The nanobody studied here covers a patch of strands, loops and a helix on a copper chaperone from Roseicella, a surface where a tryptophan lies among several acidic side chains. The structures and all effects on binding come from prediction, not from laboratory measurement.

Target: MVRFKVGNMRCGGCARAVTAALRSVDPKAEVHVDLARREISVESWTSDDRLSHALRNAGFEGQRLAA

Starting nanobody: QVQLQESGGGLVQAGGSLRLSCAASGGPLSNFMTAWFRQAPGKAREFAAGIGALRGTTDYEDSVKGRFTISRDNAKNTMYLQMNSLKPEDTAVYYCAAKGYVLDSYTGRDYEVVYWGKGTQVTVSS

Here is the predicted structure of the unmutated complex.
């Protein structure tokens, strides 16, 4: 899985928007959100670059974290 | 590093069954997202069935759901695809794949890596 720090993800509504953005490029993506840490974990066969781009297009920053 | 070897492909009549195996070496498959992809002649390689790394959740492309069953035996480090009720449309080269992440100690970043087998041909005659 890939992990992102999403500094502007501050609430449950943001978490739902992030999840929707990722599933717009991969409907089968498995997404786990940690709001307290402002982090997400994603399992997807879509490339990490495409996932990062989807976050950016939805208005979120997504800094990739070391696994 | 990780090497994947498929087996079990062949020629079968429509309605028949085959079981594909993907044996792995160089690392445990349980650390990876794993899947079977297939590529029919003149078409793009497509996902058929997969197992997630985190929870081991199985997932299937709609066209194979109910007919194909993916499983993994971690003790044998082998992934399987049981294919039942085969159709001519299932004719393809089947690839096993494993996706994970490798830490580059030089940069301190990890990067995605996908390992692929060489493929095994499945041909379903009408």
């Amino acid at each position: 899985m890939v992990r992102f720090k999403v500094g502007n993800m501050r609430c449950g509504g943001c978490a739902r928007a992030v999840t929707a953005a990722l599933r717009s490029v991969d409907p089968k993506a498995e997404v786990h959100v940690d709001l307290a840490r402002r982090e997400i974990s994603v399992e997807s066969w879509t490339s990490d670059d495409r996932l990062s781009h989807a976050l950016r297009n939805a208005g979120f920053e997504g800094q990739r974290l070391a696994a | 590093q990780v090497q994947l070897q498929e087996s079990g492909g062949g020629l079968v009549q429509a309605g028949g069954s085959l079981r594909l195996s993907c044996a792995a070496s160089g690392g445990p498959l349980s650390n990876f997202m794993t899947a079977w992809f297939r590529q029919a002649p003149g078409k793009a390689r497509e996902f058929a069935a997969g197992i997630g790394a985190l929870r081991g959740t199985t997932d299937y492309e709609d066209s194979v759901k109910g007919r194909f069953t993916i499983s993994r035996d971690n003790a044998k480090n082998t992934m399987y695809l049981q294919m039942n009720s085969l159709k001519p449309e299932d004719t393809a080269v089947y690839y096993c794949a494993a996706k994970g992440y490798v830490l580059d100690s030089y940069t301190g970043r990890d990067y995605e890596v996908v390992y692929w087998g060489k493929g095994t041909q499945v041909t379903v005659s009408s």

Both chains are numbered sequentially, without an antibody numbering scheme. Initially, the binder's CDR2 lies along target K28, E30 and E43; its CDR1, framework and CDR3 surround target W45; and CDR3 also reaches the target's D48 and chain ends. Each step makes substitutions in the template, the best nanobody so far.

## Step 1: All three CDRs

What does T34→L/L54→I/G108→I do? Binder T34 grazes target W45, L54 hydrogen-bonds through its backbone to target E43, and G108 has no steady partner.

The variant ranks worse and cannot be placed confidently on the target. Branched side chains may disturb the loops, but no single substitution can be blamed.

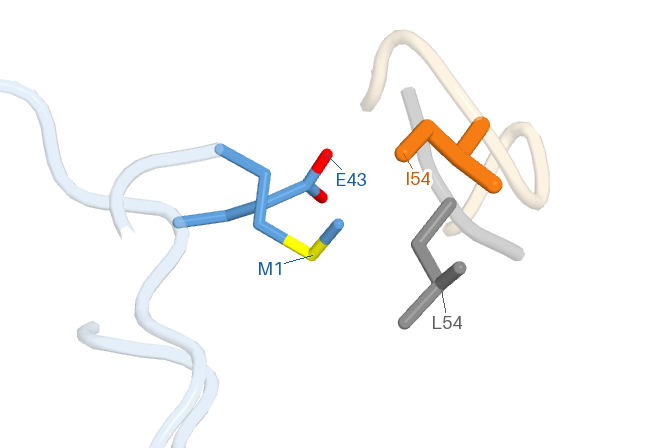
L54→I beside target M1 and E43, with the old side chain gray, the new one orange and target residues blue. Dashes in these pictures mark polar contacts in a single prediction; the description keeps to bonds found in a majority of the models.

## Step 2: Charged positions

How does D59→Q/D110→I/E112→K fare? Binder D59 rests on target K28, D110 forms a salt bridge with target R64 and touches A66 and A67, and E112 hydrogen-bonds to the backbone of target D48 despite their like charges.

It underperforms in silico, with no reliable pose. Isoleucine cannot keep D110's salt bridge, which may outweigh any repulsion relieved near D48.

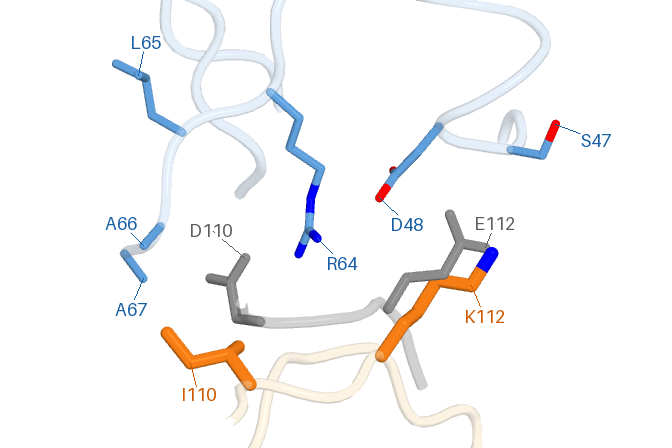
D110→I/E112→K near target D48, R64, A66 and A67.

## Step 3: Position 101

What follows from Y101→T? This CDR3 tyrosine lies against target M1, V2, D48 and R64 and hydrogen-bonds to D48.

The substitution is expected to reduce affinity, and the binding mode becomes uncertain. Threonine keeps a hydroxyl but probably lacks the reach and broad face to span these residues.

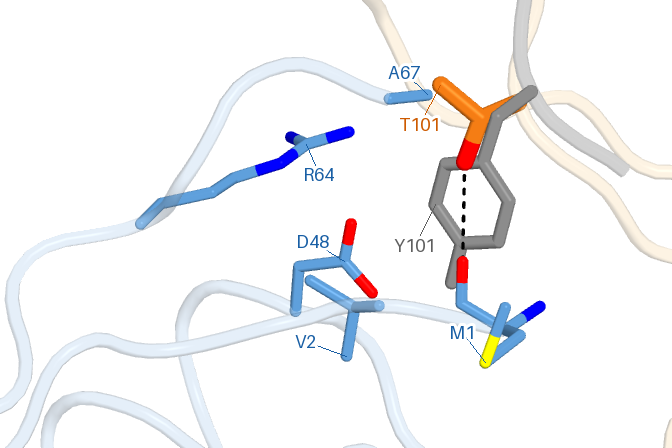
Y101→T among target M1, V2, D48 and R64.

## Step 4: Position 97

What about A97→Y, where an alanine at the base of CDR3 touches target W45?

Tyrosine is predicted to destabilize the complex, and no dependable pose emerges. Its ring likely takes space that the tryptophan needs.

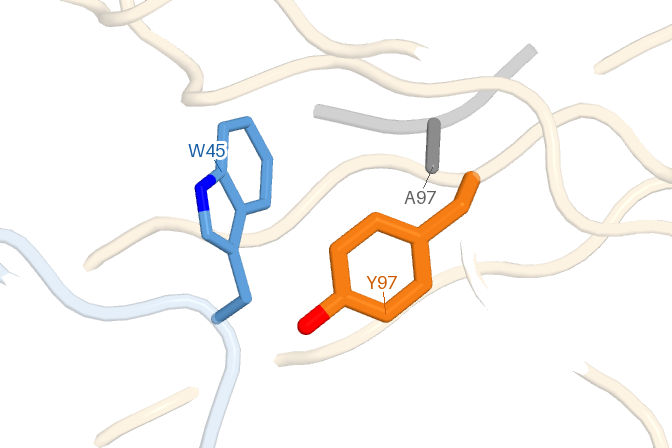
A97→Y beside target W45.

## Step 5: CDR1 and CDR2

How does M33→L/L54→R/R55→Y compare? Binder M33 lies against target E43, S44 and W45, the L54 backbone bonds to E43, and R55 forms a salt bridge with target E30.

The trio ranks better and becomes the template. L33 keeps the same partners, R54 retains the backbone bond and reaches target M1, and Y55 lies on target E30 and H32. Binder T57 also gains a hydrogen bond to E30. A broader fit may compensate for the lost salt bridge, though the credit cannot be divided.

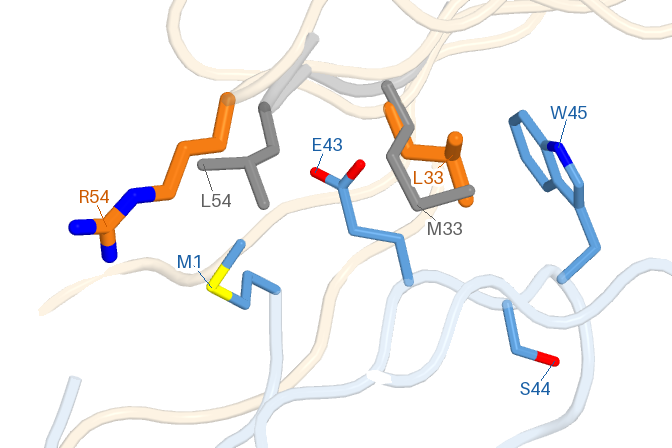
M33→L/L54→R near target M1, E43, S44 and W45.

## Step 6: Position 59

What does D59→Q do alone? In this template, the CDR2 aspartate touches target K28 and forms a salt bridge with it.

Glutamine is expected to enhance affinity and is carried forward, so it was probably not the problem in step 2. It still rests on K28, without the salt bridge. The contacts do not explain the gain; shedding a negative charge near an acidic surface may help.

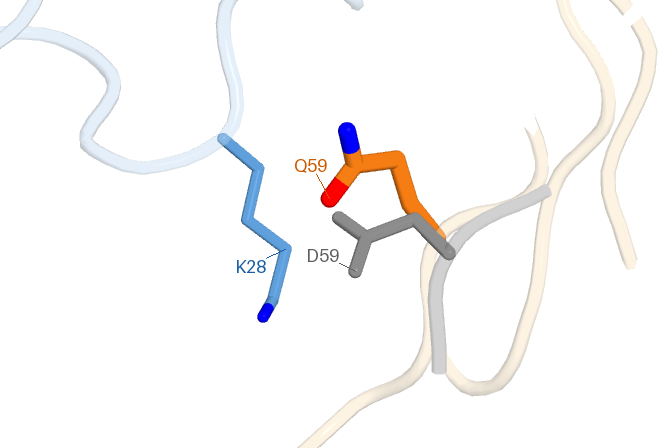
D59→Q beside target K28.

## Step 7: CDR2 and CDR3

What comes of G52→H/R54→I/D110→E? Binder G52 skims target E43, R54 touches target M1 and bonds through its backbone to E43, and D110 hydrogen-bonds to the backbone of target A67.

The result ranks far worse. H52 lies against target E30 and E43, and E110 touches R64 and A67, but I54 loses the backbone bond and binder T57 loses its bond to E30. Histidine's bulk may push CDR2 out of position.

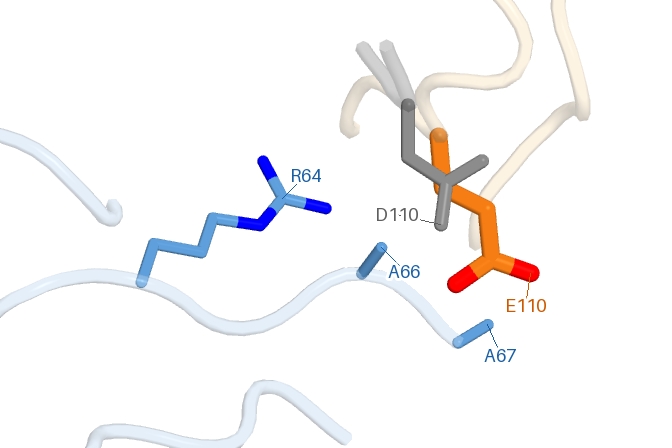
D110→E near target R64, A66 and A67.

## Step 8: Position 53

How does A53→Y affect a CDR2 residue whose backbone hydrogen-bonds to target E43?

It underperforms in silico. Y53 reaches target M1 and binder D110 regains its salt bridge with R64, but the bond to E43 disappears. Accommodating the ring probably displaces the backbone.

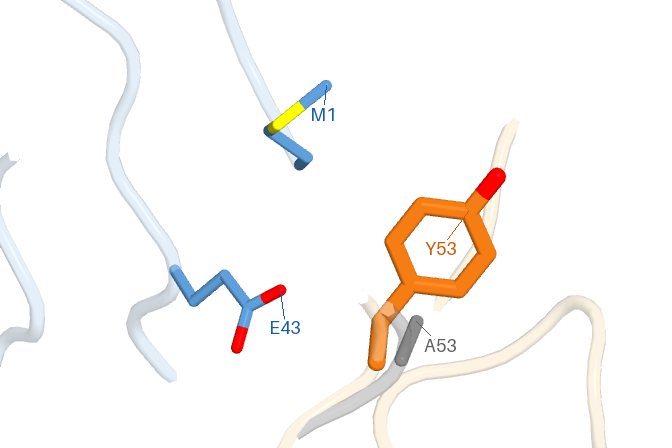
A53→Y near target M1 and E43.

## Step 9: Small side chains

What happens with A35→I/A53→D/T57→Y? Binder A35 touches target W45, the A53 backbone bonds to target E43, and T57 hydrogen-bonds to target E30.

The prediction is a strongly destabilized complex with no trustworthy pose. Crowding at W45, an acid beside E43 and loss of the threonine's bond are all plausible causes.

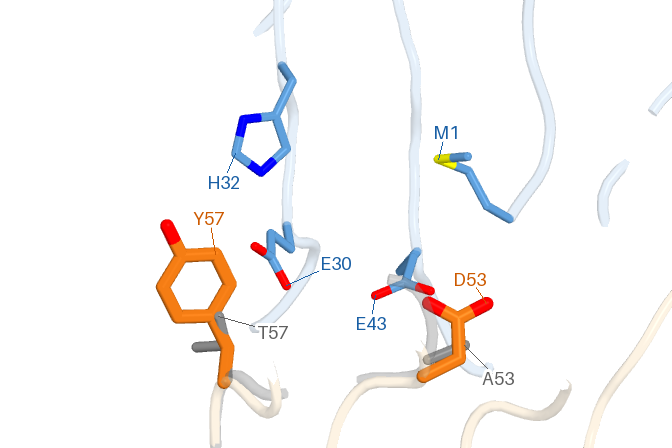
T57→Y/A53→D near target E30, H32 and E43, with the variant laid onto the earlier design's pose.

## Step 10: Exchanging a lysine

How does A35→K/Y55→L/K99→N turn out? Binder A35 and K99 flank target W45, while Y55 covers target E30 and H32. K99 also bonds to the backbone of target S44 and T46 and forms a salt bridge with D48.

Affinity is expected to fall sharply, and the pose is unresolved. Asparagine is likely too short to replace K99 and lacks its charge, while K35 may bury a charge against the tryptophan.

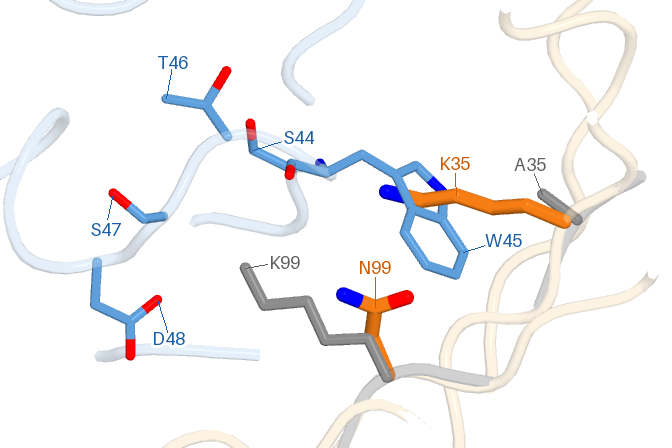
K99→N/A35→K near target S44, W45, T46 and D48, with the variant laid onto the earlier design's pose.

## Step 11: The margins

What is the effect of N31→T/G52→T/V114→I? Binder N31 has no steady partner, G52 only brushes target E43, and V114 only brushes target W45.

This combination outperforms the template in silico and replaces it. T52 hydrogen-bonds to target E30, I114 settles against W45, and binder R54 and Y55 both hydrogen-bond to target H32. T31 still makes no lasting contact. Modest enlargements seem to fill gaps, though none is tested alone.

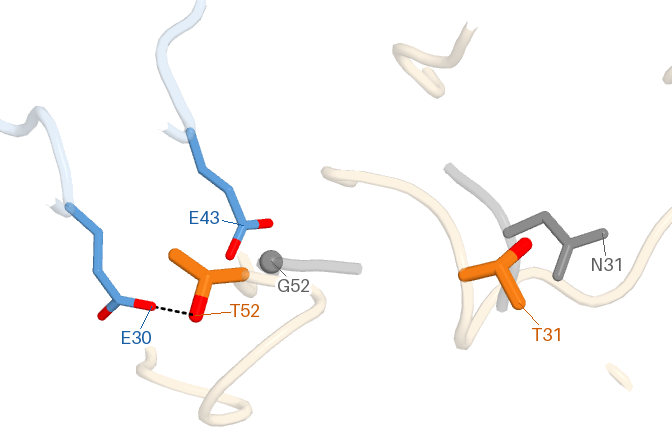
G52→T/N31→T, with target E30 and E43.

## Step 12: Across the interface

Where does L33→N/Y55→K/D110→Y lead? Binder L33 lies on target E43, S44 and W45, Y55 touches target E30 and bonds to H32, and D110 bonds to target R64 and A67.

It ranks far worse, without a credible pose. A polar group beside W45 could be costly, as could losing the ring at 55 or the carboxylate at 110.

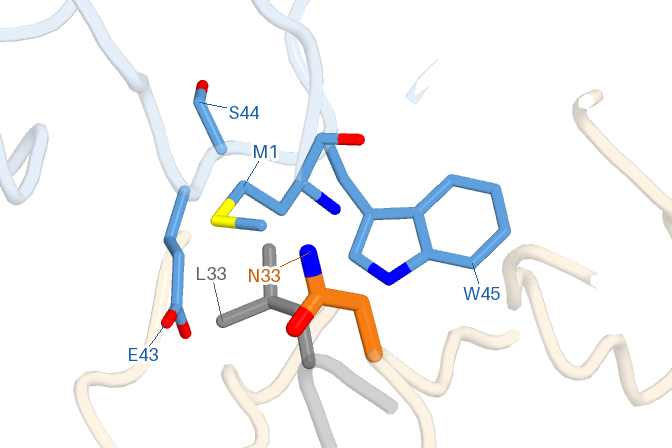
L33→N near target E43, S44 and W45.

## Step 13: An aliphatic side chain at 97

How does A97→L change this alanine's contact with target W45?

Leucine is predicted to destabilize the complex greatly. It hardly meets W45, which instead touches binder T34, T52 and Q59, while R54 loses target H32. The interface apparently shifts, suggesting, as tyrosine did, that position 97 has little spare room.

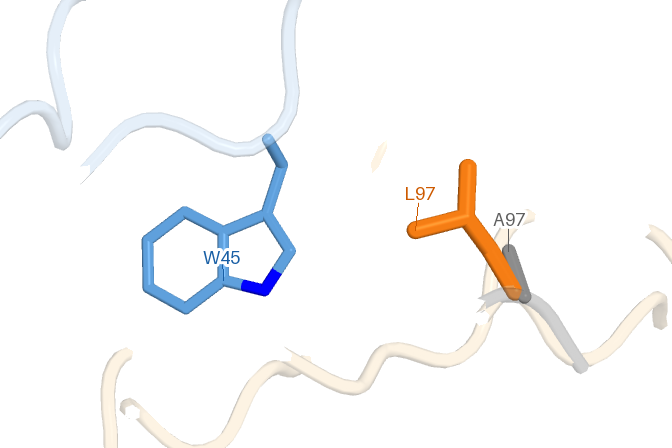
A97→L beside target W45, with the old binder laid onto the new pose.

## Step 14: Polar contacts

What does R54→I/Q59→V/Y101→K bring? Binder R54 bonds to target H32 and E43, Q59 now bonds to the backbone of target K28, and Y101 covers target M1, V2 and D48.

It underperforms badly in silico. I54 keeps the backbone bond to E43 but loses H32, and V59 touches K28 without a hydrogen bond. K101 gives up M1 and V2 and forms a salt bridge with D48, while binder K99 loses its own. The lysines may compete for one partner.

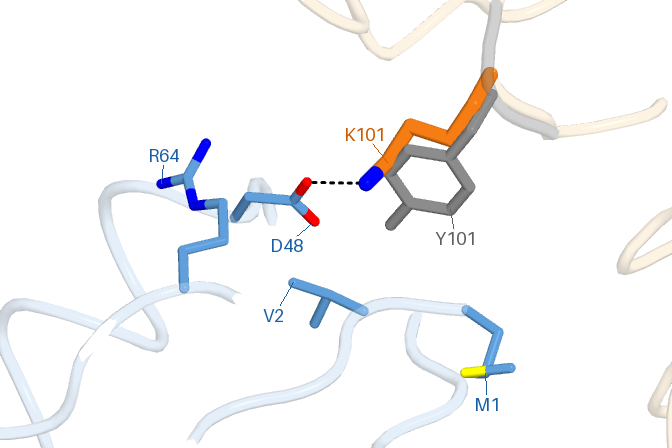
Y101→K among target M1, V2, D48 and R64.

## Step 15: Within CDR2

How does T52→K/R54→N/Y55→H perform? Binder T52 bonds to target E30, R54 to target H32 and E43, and Y55 to H32.

A large loss of affinity is expected. K52 forms salt bridges with E30 and E43, yet N54 and H55 make no steady contact, and binder A53 and T57 lose their hydrogen bonds. Charge pairing apparently cannot make up for a poorly seated loop.

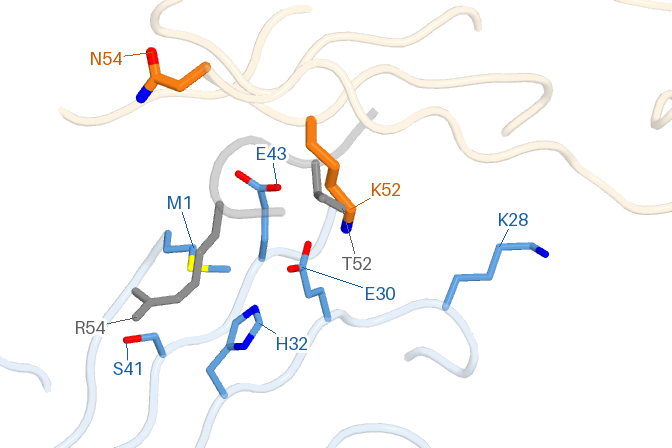
T52→K/R54→N near target E30, H32 and E43.

## Step 16: CDR1 and CDR3

What results from L33→V/Y101→L/G108→R? Binder L33 lies on target E43, S44 and W45, Y101 spans target M1, V2 and D48, and G108 has no steady partner.

The design ranks far worse, and its placement is uncertain. Valine shortens the reach toward W45, leucine cannot hydrogen-bond to D48, and replacing glycine may strain CDR3; any could contribute.

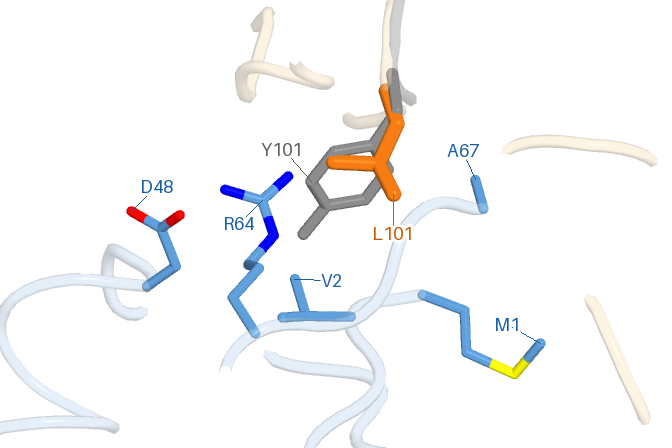
Y101→L among target M1, V2, D48 and R64.

## Step 17: Amide and acid

What does Q59→E do where the binder's glutamine touches target K28 and bonds to its backbone?

Glutamate is expected to reduce affinity. It still touches K28 but loses the hydrogen bond and forms no salt bridge. With shape nearly unchanged, this and step 6 suggest that the site prefers a neutral amide, which can donate a hydrogen bond, to an acid.

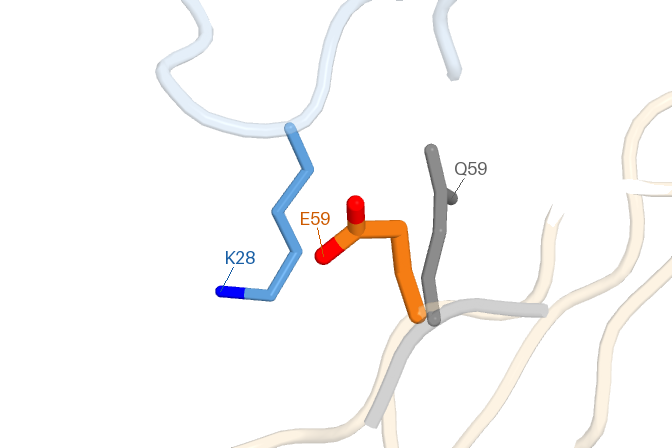
Q59→E beside target K28.

## What this target wants

The best design is the template from step 11, carrying N31→T/M33→L/G52→T/L54→R/R55→Y/D59→Q/V114→I. It ranks far better than the start, and its interface is predicted with confidence.

Final nanobody: QVQLQESGGGLVQAGGSLRLSCAASGGPLSTFLTAWFRQAPGKAREFAAGITARYGTTQYEDSVKGRFTISRDNAKNTMYLQMNSLKPEDTAVYYCAAKGYVLDSYTGRDYEVIYWGKGTQVTVSS

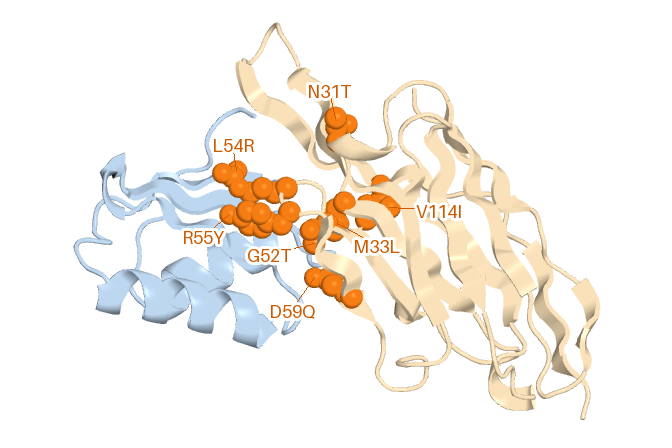
The final complex, with the target pale blue, the binder pale orange and side chains that differ from the start as orange spheres.

The predictions favor a nonpolar pocket for target W45, built from binder L33, F37, F47 and I114, with small alanines at 35 and 97. Along target E30, H32 and E43, they favor compact hydrogen-bonding threonines at 52 and 57, a small A53 that preserves its backbone bond, and the longer R54 and Y55. Target K28 is best met by neutral Q59. In CDR3, K99 supplies reach and positive charge toward D48, Y101 offers a ring and hydroxyl to M1, V2 and D48, and D110 and E112 add hydrogen bonds near A67 and D48.

Single substitutions argue against bulk at 53 or 97, a short side chain at 101 and an acid at 59; the other preferences rest on grouped changes and modelled contacts. Throughout, the predictions favor close fit and intact hydrogen bonds over extra salt bridges.